# Mutating a nanobody against a DUF2693 domain-containing protein

Target, a DUF2693 domain-containing protein from Bacteroidota: MKRTDLSNIMRRAWALFRTTGKTFSVCLSKAWGLYRLTRWMRAGVVRFAYEKADGTLRRACGTLQDIAATIKGTGRPDDGRTVKYYDIEAAGWRSFKVENLITVY

Starting nanobody, numbered sequentially like the target: QVQLQESGGGLVQAGGSLRLSCAASGYTGSFWLLGWYRQAPGKEREFVAAIIGGRFIYYADSVKGRFTISRDNAKNTVYLQMNSLKPEDTAVYYCAANPSIRGDSAYWGQGTQVTVSS

Predicted complex (target, then binder):
């Protein structure tokens, strides 16, 4: 695990803490879960589920495999609260908020 | 302008084989994803197989062991070898390509009909 990985996990936990009002322990647990999901998606295709903005469940089959390290939408640094992934079944890019992640299968 | 052209569809008896081809033109770089999707009447389009990053191959569970995806880098062509065909494989098969990792929609071919009779 790299120093930058730990820094990114902590940044995400802090961002979740500020926006959700959950305990820092819960926010840190979610930040670690997200780190593992992203790491797995960079190595292959992963099945997972999250809550969409409208409150409904999405079961996803996603990957970040063999993608350049930096993908920027607006040139801004990643704040650690939004996860982008390629949805194999939709044949397109999707994203979700870290706090909405439900499970990784 | 990226253009994708499928060929090789047709009518075949159950248990038979077909080989689909998809020729890509109008793009000078490598495609990050080349794949096959299919849509049966009245159903949503579903994933069949893809080559990601030029080398990682993934199949839908329903076709694994029966279908083989491959590519010819020199011709910028992707193939789908379909063996042990079943009536439930009947669909329009679409080629899809993503040259960019972010922000771009997939490019789609027009589709080729595969009909598997019992």
């Amino acid at each position: 695990m790299k120093r930058t990985d730990l820094s990114n996990i902590m940044r995400r936990a802090w961002a979740l803490f500020r926006t959700t009002g959950k305990t820092f322990s819960v926010c840190l647990s979610k930040a670690w879960g997200l780190y593992r999901l992203t790491r797995w998606m960079r190595a292959g295709v992963v099945r997972f589920a999250y809550e969409k903005a409208d409150g409904t469940l999405r079961r996803a089959c996603g990957t970040l495999q063999d993608i350049a390290a930096t993908i920027k939408g607006t040139g801004r640094p990643d704040d650690g609260r939004t996860v982008k992934y390629y949805d194999i079944e939709a044949a397109g890019w999707r994203s979700f908020k870290v706090e909405n992640l439900i499970t990784v299968y | 302008q990226v253009q994708l052209q499928e060929s090789g569809g047709g009518l075949v008896q159950a248990g038979g084989s077909l080989r689909l081809s998809c020729a890509a033109s109008g793009y000078t770089g490598s495609f990050w994803l080349l794949g096959w999707y299919r849509q049966a009447p009245g159903k949503e389009r579903e994933f069949v197989a893809a080559i990601i990053g030029g080398r990682f191959i993934y199949y839908a569970d329903s076709v694994k062991g029966r279908f083989t995806i491959s590519r010819d880098n020199a011709k910028n062509t992707v193939y789908l070898q379909m063996n042990s065909l079943k009536p439930e494989d009947t669909a329009v098969y679409y080629c899809a390509a993503n040259p960019s990792i972010r922000g771009d929609s997939a490019y789609w071919g027009q589709g080729t009909q595969v009909t598997v009779s019992s």

All structures and effects on binding described here are computed, not measured in an experiment.

## Step 1: L33E and I52V

The starting nanobody is the baseline, the design to beat. Its L33, in CDR1, rests against target Y86, while I52, in CDR2, grazes target T63, Q65 and I88. Together, L33E and I52V give a large predicted loss and are dropped. No reliable binding arrangement emerges. Placing a charge against an aromatic ring may be costly, though the shorter valine could also contribute.

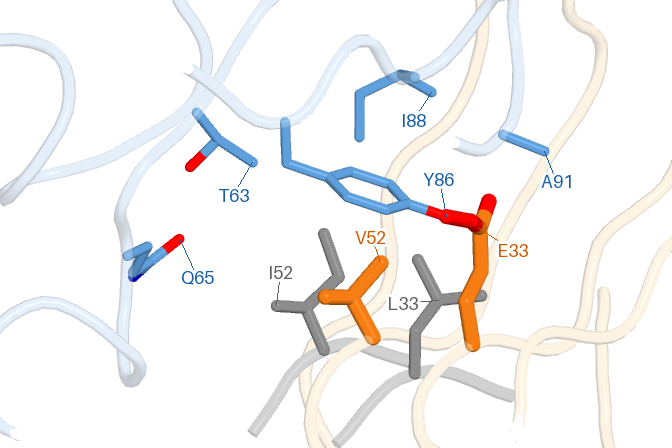
L33E and I52V near target T63, Q65, Y86 and I88, with old side chains in gray, new ones in orange and target residues in blue. These views use one predicted model apiece and draw its polar contacts as dashes; the discussion ignores those that don't recur across predictions.

## Step 2: R55K and N98M

Binder R55 (CDR2) lightly touches target D66, and N98 (CDR3) lightly touches target Y86. With R55K and N98M, the nanobody is predicted to bind worse, so the baseline stands. Methionine packs against Y86, but lysine finds no lasting partner. Arginine's broader charged tip may suit the acidic D66 better.

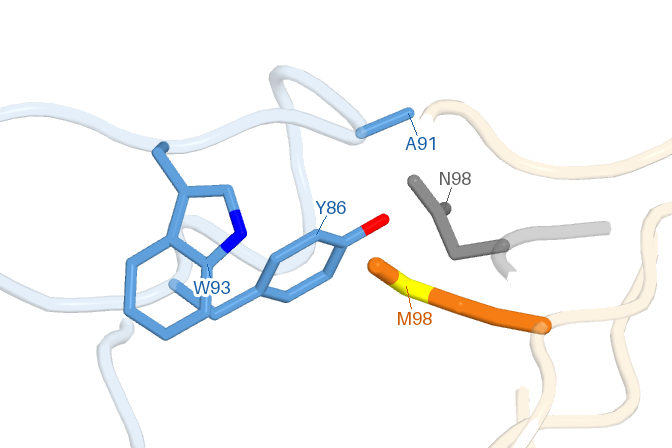
N98M beside target Y86, A91 and W93.

## Step 3: W32Y and N98V

In CDR1, W32 hydrogen-bonds to the backbone of target Q65 and leans on target Y86, which binder N98 brushes. W32Y with N98V leaves the score about level and is not kept. Tyrosine preserves both contacts and reaches target W93, while valine meets Y86. Binder R55 also gains a salt bridge to target D66. Tyrosine plausibly substitutes because it too combines a ring with a hydrogen-bond donor.

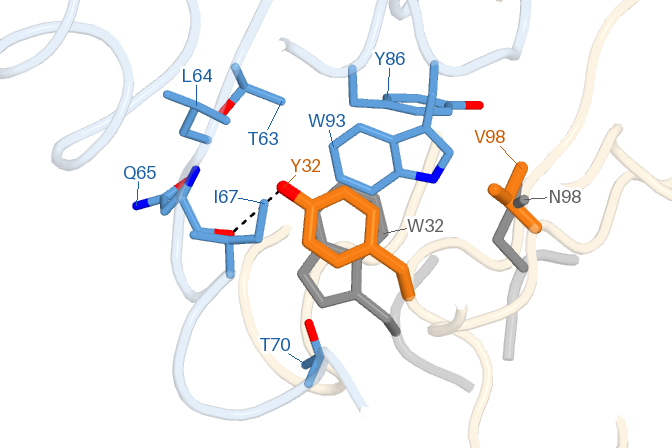
W32Y and N98V among target Q65, I67, Y86 and W93.

## Step 4: Y58F and I101M

Y58 in CDR2 lies against target V45. I101 in CDR3 packs on target I67 and W93, with a backbone hydrogen bond to the latter. Y58F and I101M look conservative, yet the pair is far inferior by the score and is discarded. The complex cannot be modelled with confidence, leaving it unclear whether the missing hydroxyl or the loss of isoleucine's branched shape matters more.

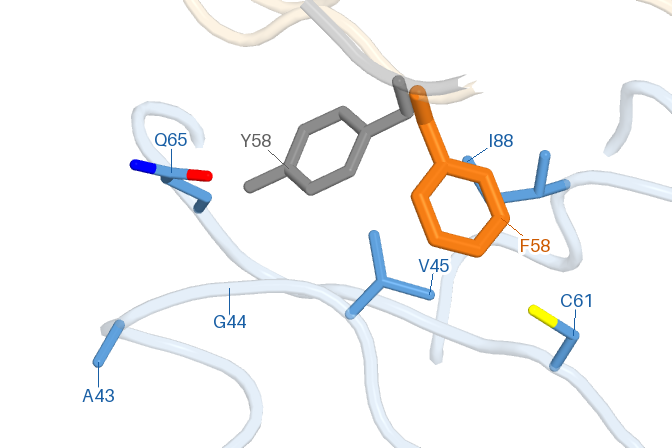
Y58F near target V45, C61, Q65 and I88.

## Step 5: L33R and R55Q

L33R puts a positive charge where leucine meets target Y86, and R55Q removes one from the edge of target D66. The combination is expected to hurt greatly, and the baseline stays. Again there is no dependable pose. Both charges tried at binder position 33 accompany severe predicted losses, suggesting a preference for nonpolar side chains, although neither was tested alone.

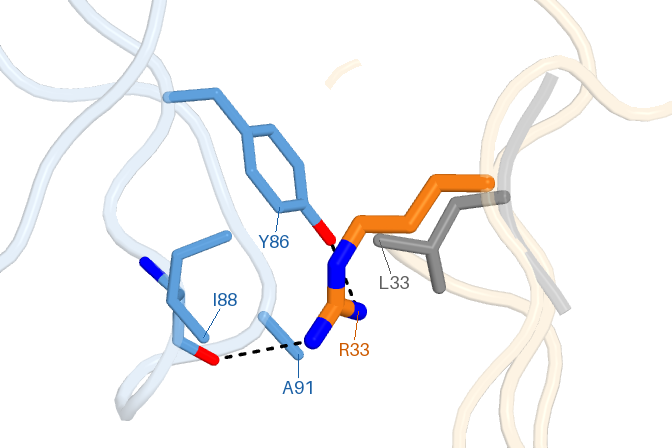
L33R beside target Y86, I88 and A91.

## Step 6: W32V and F56Y

W32V shrinks the residue that contacts target Y86 and the Q65 backbone. F56Y adds a hydroxyl to a CDR2 ring lying across target Q65 and D66. Predicted binding hardly changes, and neither is adopted. Valine gives up the hydrogen bond but packs on target I67, T70 and Y86; tyrosine keeps only Q65. A new salt bridge from binder R55 to target D66 may help offset the lost contacts.

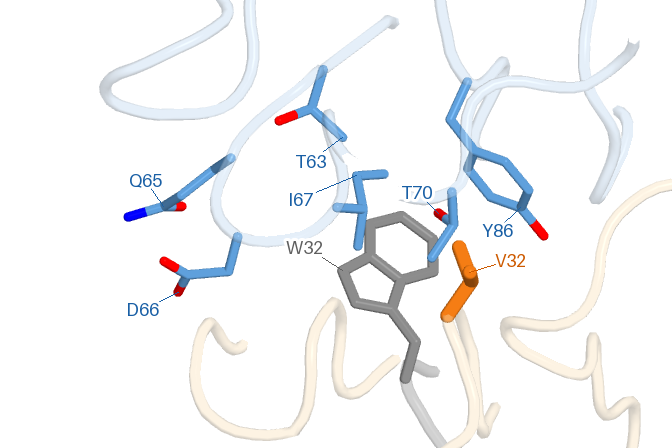
W32V near target Q65, I67, T70 and Y86.

## Step 7: R55K and Y58I

R55K alters the side chain skirting target D66, and Y58I replaces the ring on target V45. The result is a predicted loss, so both are set aside. Isoleucine touches target V45 and C61, lysine only grazes target Q65, and binder W32 loses its hydrogen bond to the Q65 backbone. The added nonpolar contact apparently cannot compensate for the changes around Q65 and D66.

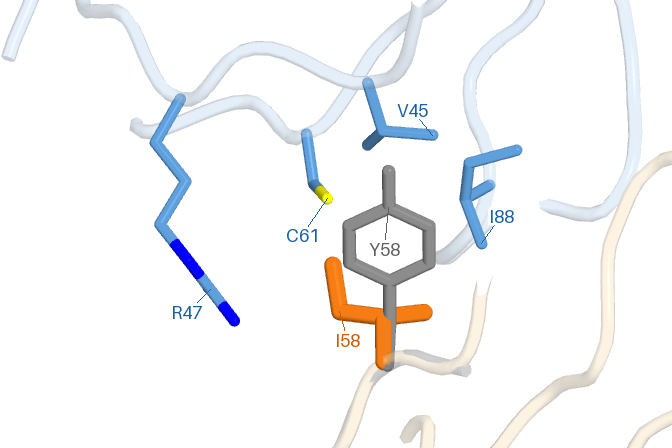
Y58I near target V45, R47, C61 and I88, with the old binder laid onto the new pose.

## Step 8: Y58S and N98R

Y58S removes the ring covering target V45, while N98R puts a long, charged side chain where asparagine just reaches target Y86. This variant is inferior by the score and goes no further. Its placement is too uncertain to assign contacts. Lost packing and crowding near Y86 are both possible causes.

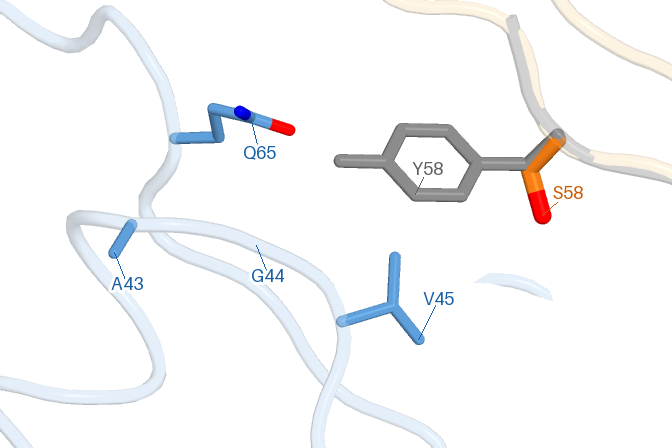
Y58S near target G44, V45 and Q65, with the variant laid onto the earlier design's pose.

## Step 9: F56T and S100W

F56T trades the ring on target Q65 and D66 for a small polar side chain. S100W enlarges a CDR3 residue that scarcely reaches target W93. The pair brings a predicted gain and becomes the baseline. Threonine packs on Q65 and hydrogen-bonds to it, while tryptophan settles against D66. Binder R55 forms a salt bridge with D66, and binder R102 meets W93. The likely benefit is a polar partner for Q65 while D66 stays covered, though the mutations' shares cannot be separated.

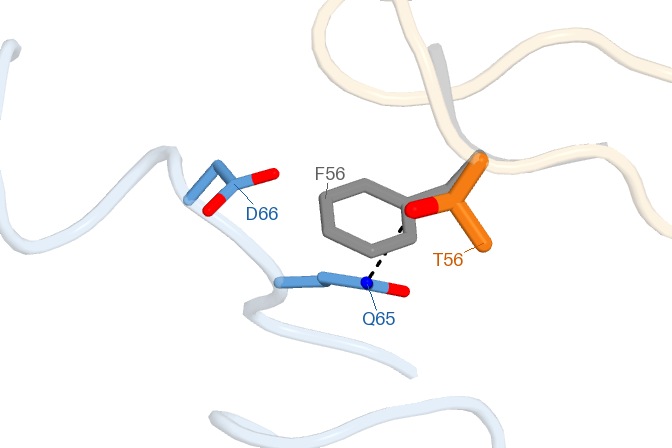
F56T beside target Q65 and D66.

## Step 10: W32L and R55S

Binder W32 now spans target T63, I67, Y86 and W93 and bonds to the Q65 backbone; binder R55 pairs with target D66. W32L plus R55S is expected to hurt and is rejected. Leucine retains just I67 and Y86, and serine has no stable contact. New polar links from binder Y58 and D61 to target R47 seem insufficient to repay these losses.

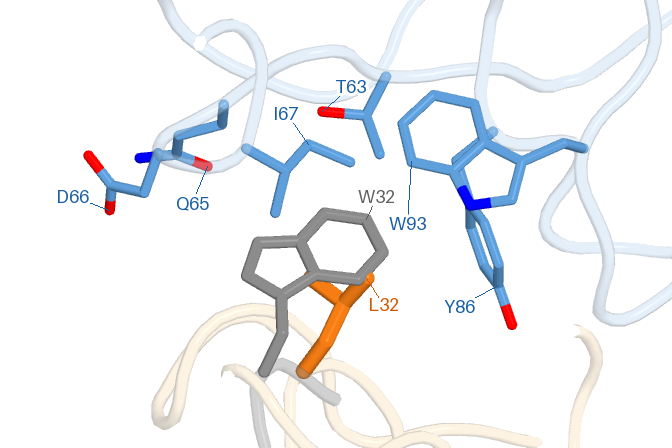
W32L among target T63, Q65, I67, Y86 and W93.

## Step 11: R55F and T56S

R55F replaces the salt-bridge partner of target D66, and T56S trims a methyl group from the residue bonded to target Q65. The variant is predicted to bind worse, leaving the baseline unchanged. Serine keeps the hydrogen bond without the packing, phenylalanine makes no persistent contact, and binder W32 slips off target I67. Both charge pairing and close fit probably contribute here.

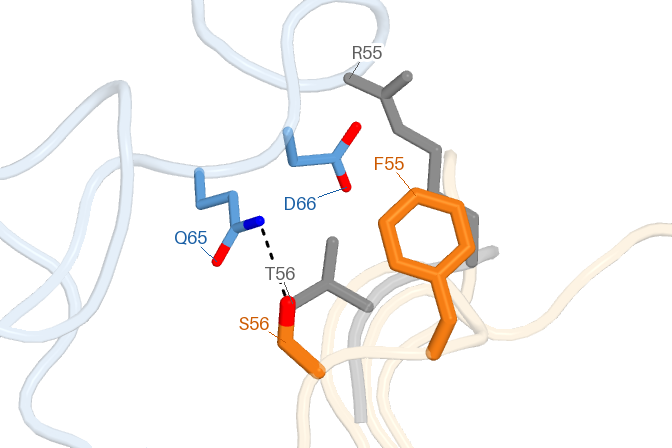
T56S and R55F beside target Q65 and D66.

## Step 12: R55H and N98F

Binder R55 is paired with target D66, and N98 in this baseline both touches and hydrogen-bonds to target Y86. A predicted loss follows R55H and N98F, so neither is retained. Histidine, shorter and usually neutral, only brushes D66. Phenylalanine packs on target Y86 and A91, while binder framework residue Y37 gains a hydrogen bond to Y86. Extra packing appears not to replace the original polar pairings.

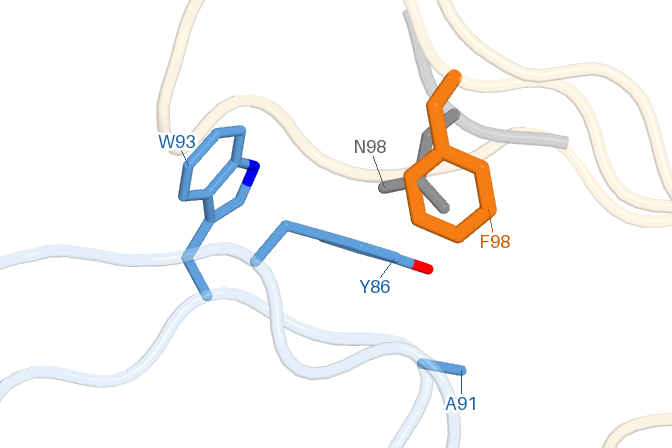
N98F near target Y86, A91 and W93.

## Step 13: T56I and Y58M

T56I removes the hydroxyl from the residue bonded to target Q65, and Y58M puts a flexible chain in place of the ring on target V45. By the score the pair is inferior, and it is dropped. Isoleucine touches V45 and Q65, and methionine reaches target V45, C61 and I88. Despite that wider packing, the lost hydrogen bond may be costly, as may binder R102 leaving target W93.

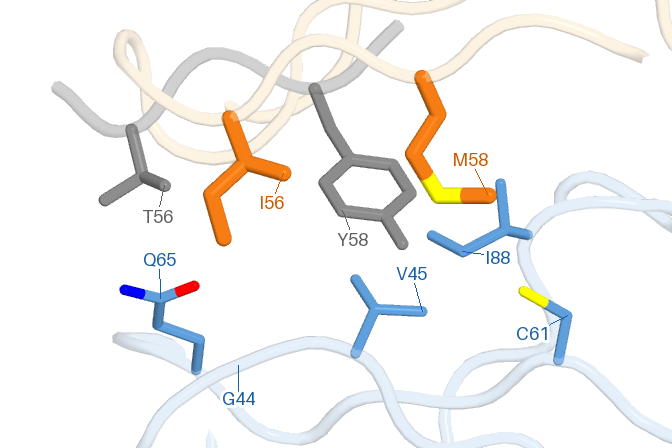
Y58M and T56I near target V45, C61, Q65 and I88.

## Step 14: G54S and R102Y

G54 in CDR2 has no regular target partner, while R102 in CDR3 lies against target I71 and W93. G54S with R102Y is superior by the score, and both are carried forward. Serine hydrogen-bonds to target D66, including through its backbone, although binder R55 loses its salt bridge. Tyrosine keeps arginine's contacts and adds target K84, and binder Y58 bonds to target R47. A neutral ring may suit this partly hydrophobic, lysine-flanked patch better than a positive charge.

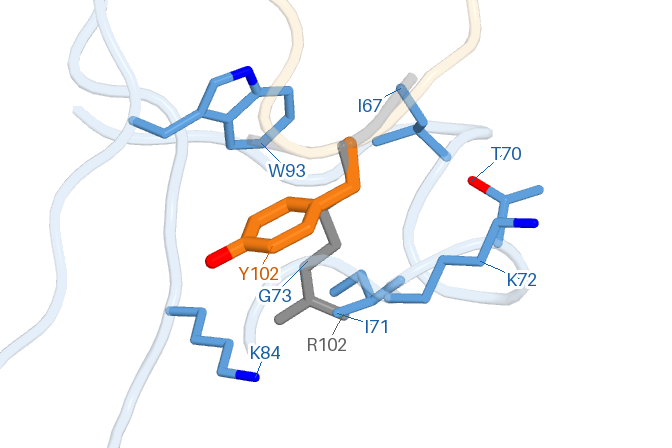
R102Y among target I71, K72, K84 and W93.

## Step 15: Y102T and D104T

Y102T shrinks the residue on target I71, K84 and W93, and D104T changes a CDR3 neighbor with a backbone hydrogen bond to W93. The predicted effect is about neutral, so the baseline holds. T102 packs on target I67 and W93, whereas T104 only grazes W93. The contacts do not explain this tolerance, but it cautions against crediting tyrosine alone for the previous step.

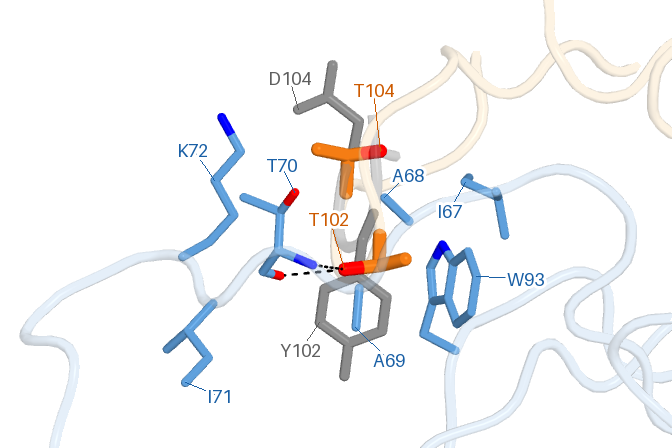
Y102T and D104T near target I67, I71, K72 and W93.

## Step 16: W32Y and Y58E

W32Y changes the ring spanning target T63, Q65, I67, Y86 and W93. Y58E replaces one that now covers target V45, C61 and I88 and bonds to target R47. Together they are expected to hurt and are not kept. Tyrosine loses W93, glutamate retains only V45, and binder D104 loses its bond to W93. Thinning both patches at once may outweigh new hydrogen bonds to target A91 and K84.

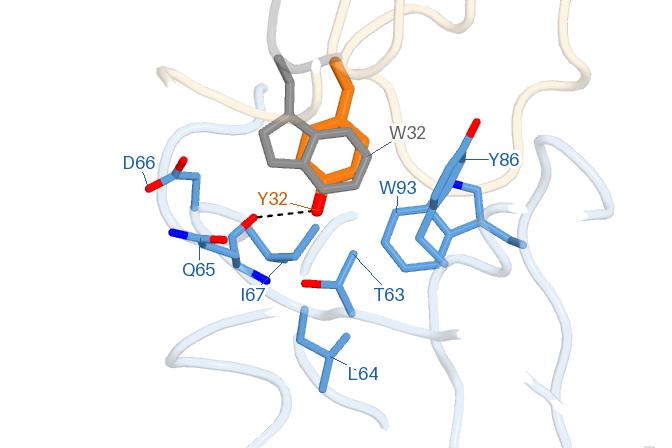
W32Y among target T63, Q65, I67, Y86 and W93.

## Step 17: L33M and G53S

L33M modifies the nonpolar contact with target Y86, and G53S adds a side chain where CDR2 skims target Q65 and D66. This design is predicted to bind better and takes over as the baseline. Methionine stays on Y86, while S53 packs on Q65 and D66 and hydrogen-bonds to D66. Binder S54 gives up its bonds to D66, but binder R55 regains its salt bridge. A better fit around the aspartate is a plausible cause, though methionine may contribute.

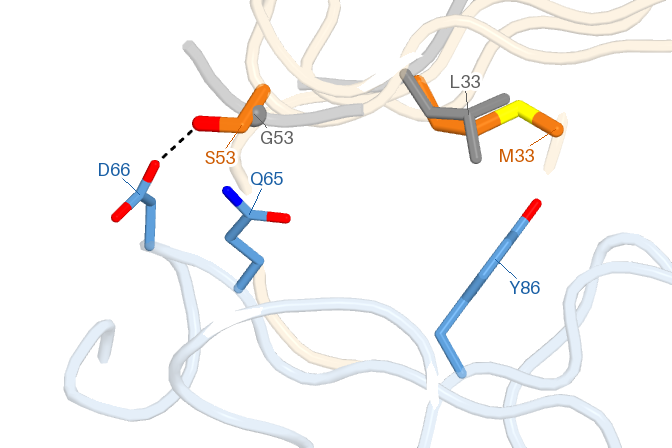
G53S and L33M near target Q65, D66 and Y86.

## Step 18: Y58E and A106P

Y58E removes the ring on target V45, C61 and I88, while A106P stiffens CDR3 where it brushes target A91. The score is essentially unmoved, and the baseline remains. Glutamate keeps only V45, and proline lightly touches target Y86 and A91. Nothing in the contacts clearly compensates, so the ring at binder position 58 appears dispensable in this setting.

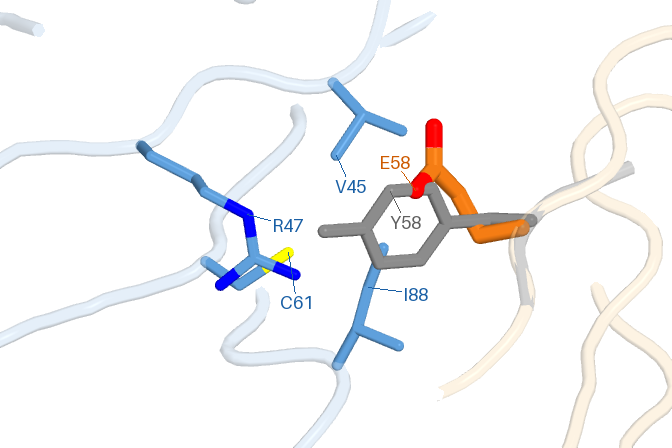
Y58E near target V45, R47, C61 and I88.

## Step 19: Y58E and I101E

Y58E again replaces the tyrosine on target V45, C61 and I88, this time with I101E, at a residue now only grazing target I67 and W93. The predicted loss is large, and both are discarded. The nanobody docks differently: E101 forms a salt bridge with target R42 and a hydrogen bond with target T38, while E58 bonds to the backbone of target D66, close to its like charge. Since Y58E was tolerated in step 18, suspicion falls on I101E or the combined charges.

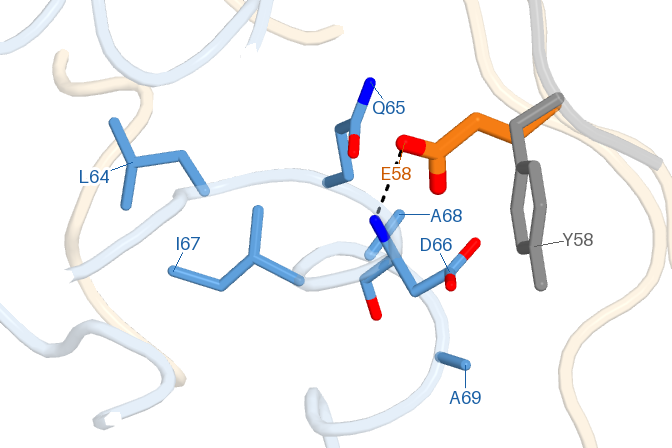
Y58E near target Q65, D66 and I67, with the old binder laid onto the new pose.

## The resulting design

The best design overall comes from step 17 and carries L33M, G53S, G54S, F56T, S100W and R102Y. It is predicted to bind far better than the starting nanobody, with moderate confidence in the modelled interface.

Final sequence: QVQLQESGGGLVQAGGSLRLSCAASGYTGSFWMLGWYRQAPGKEREFVAAIISSRTIYYADSVKGRFTISRDNAKNTVYLQMNSLKPEDTAVYYCAANPWIYGDSAYWGQGTQVTVSS

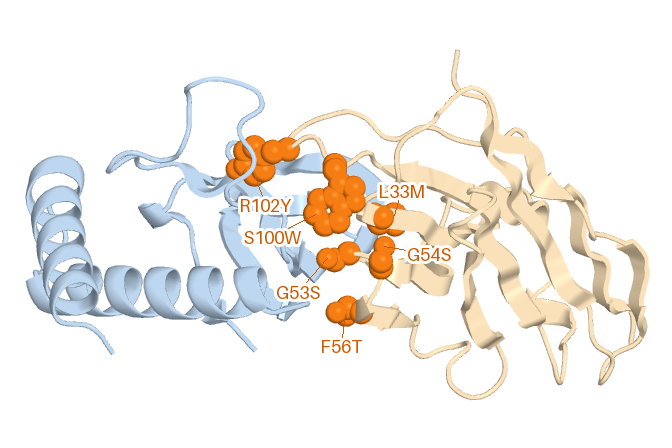
The final complex, with the target in pale blue, the binder in pale orange and side chains that differ from the start as orange spheres.

## What this target wants from a binder

At target Q65 and D66, the predictions favor small hydroxyl-bearing partners supported by a positive charge: binder S53, T56 and R55, with W100 packed alongside. Every variant replacing R55 is predicted to bind worse, although each carries a second mutation.

Around target I67, Y86 and W93, they favor mostly nonpolar coverage from binder W32, M33 and Y102, with hydrogen bonds from N98 to Y86 and from D104 to W93. D104 also pairs with target K72. Binder I52 and Y58 cover the neighboring surface at target V45, C61, T63 and I88, and framework residues Y37, F47 and W108 meet the helix at target I88 to A91.

Binder positions 32, 58 and 102 tolerate some substitutions, depending on context. The predictions argue against charging position 33, replacing I101 despite its light final contacts, or trading the polar pairings at target Q65 and D66 for hydrophobic bulk.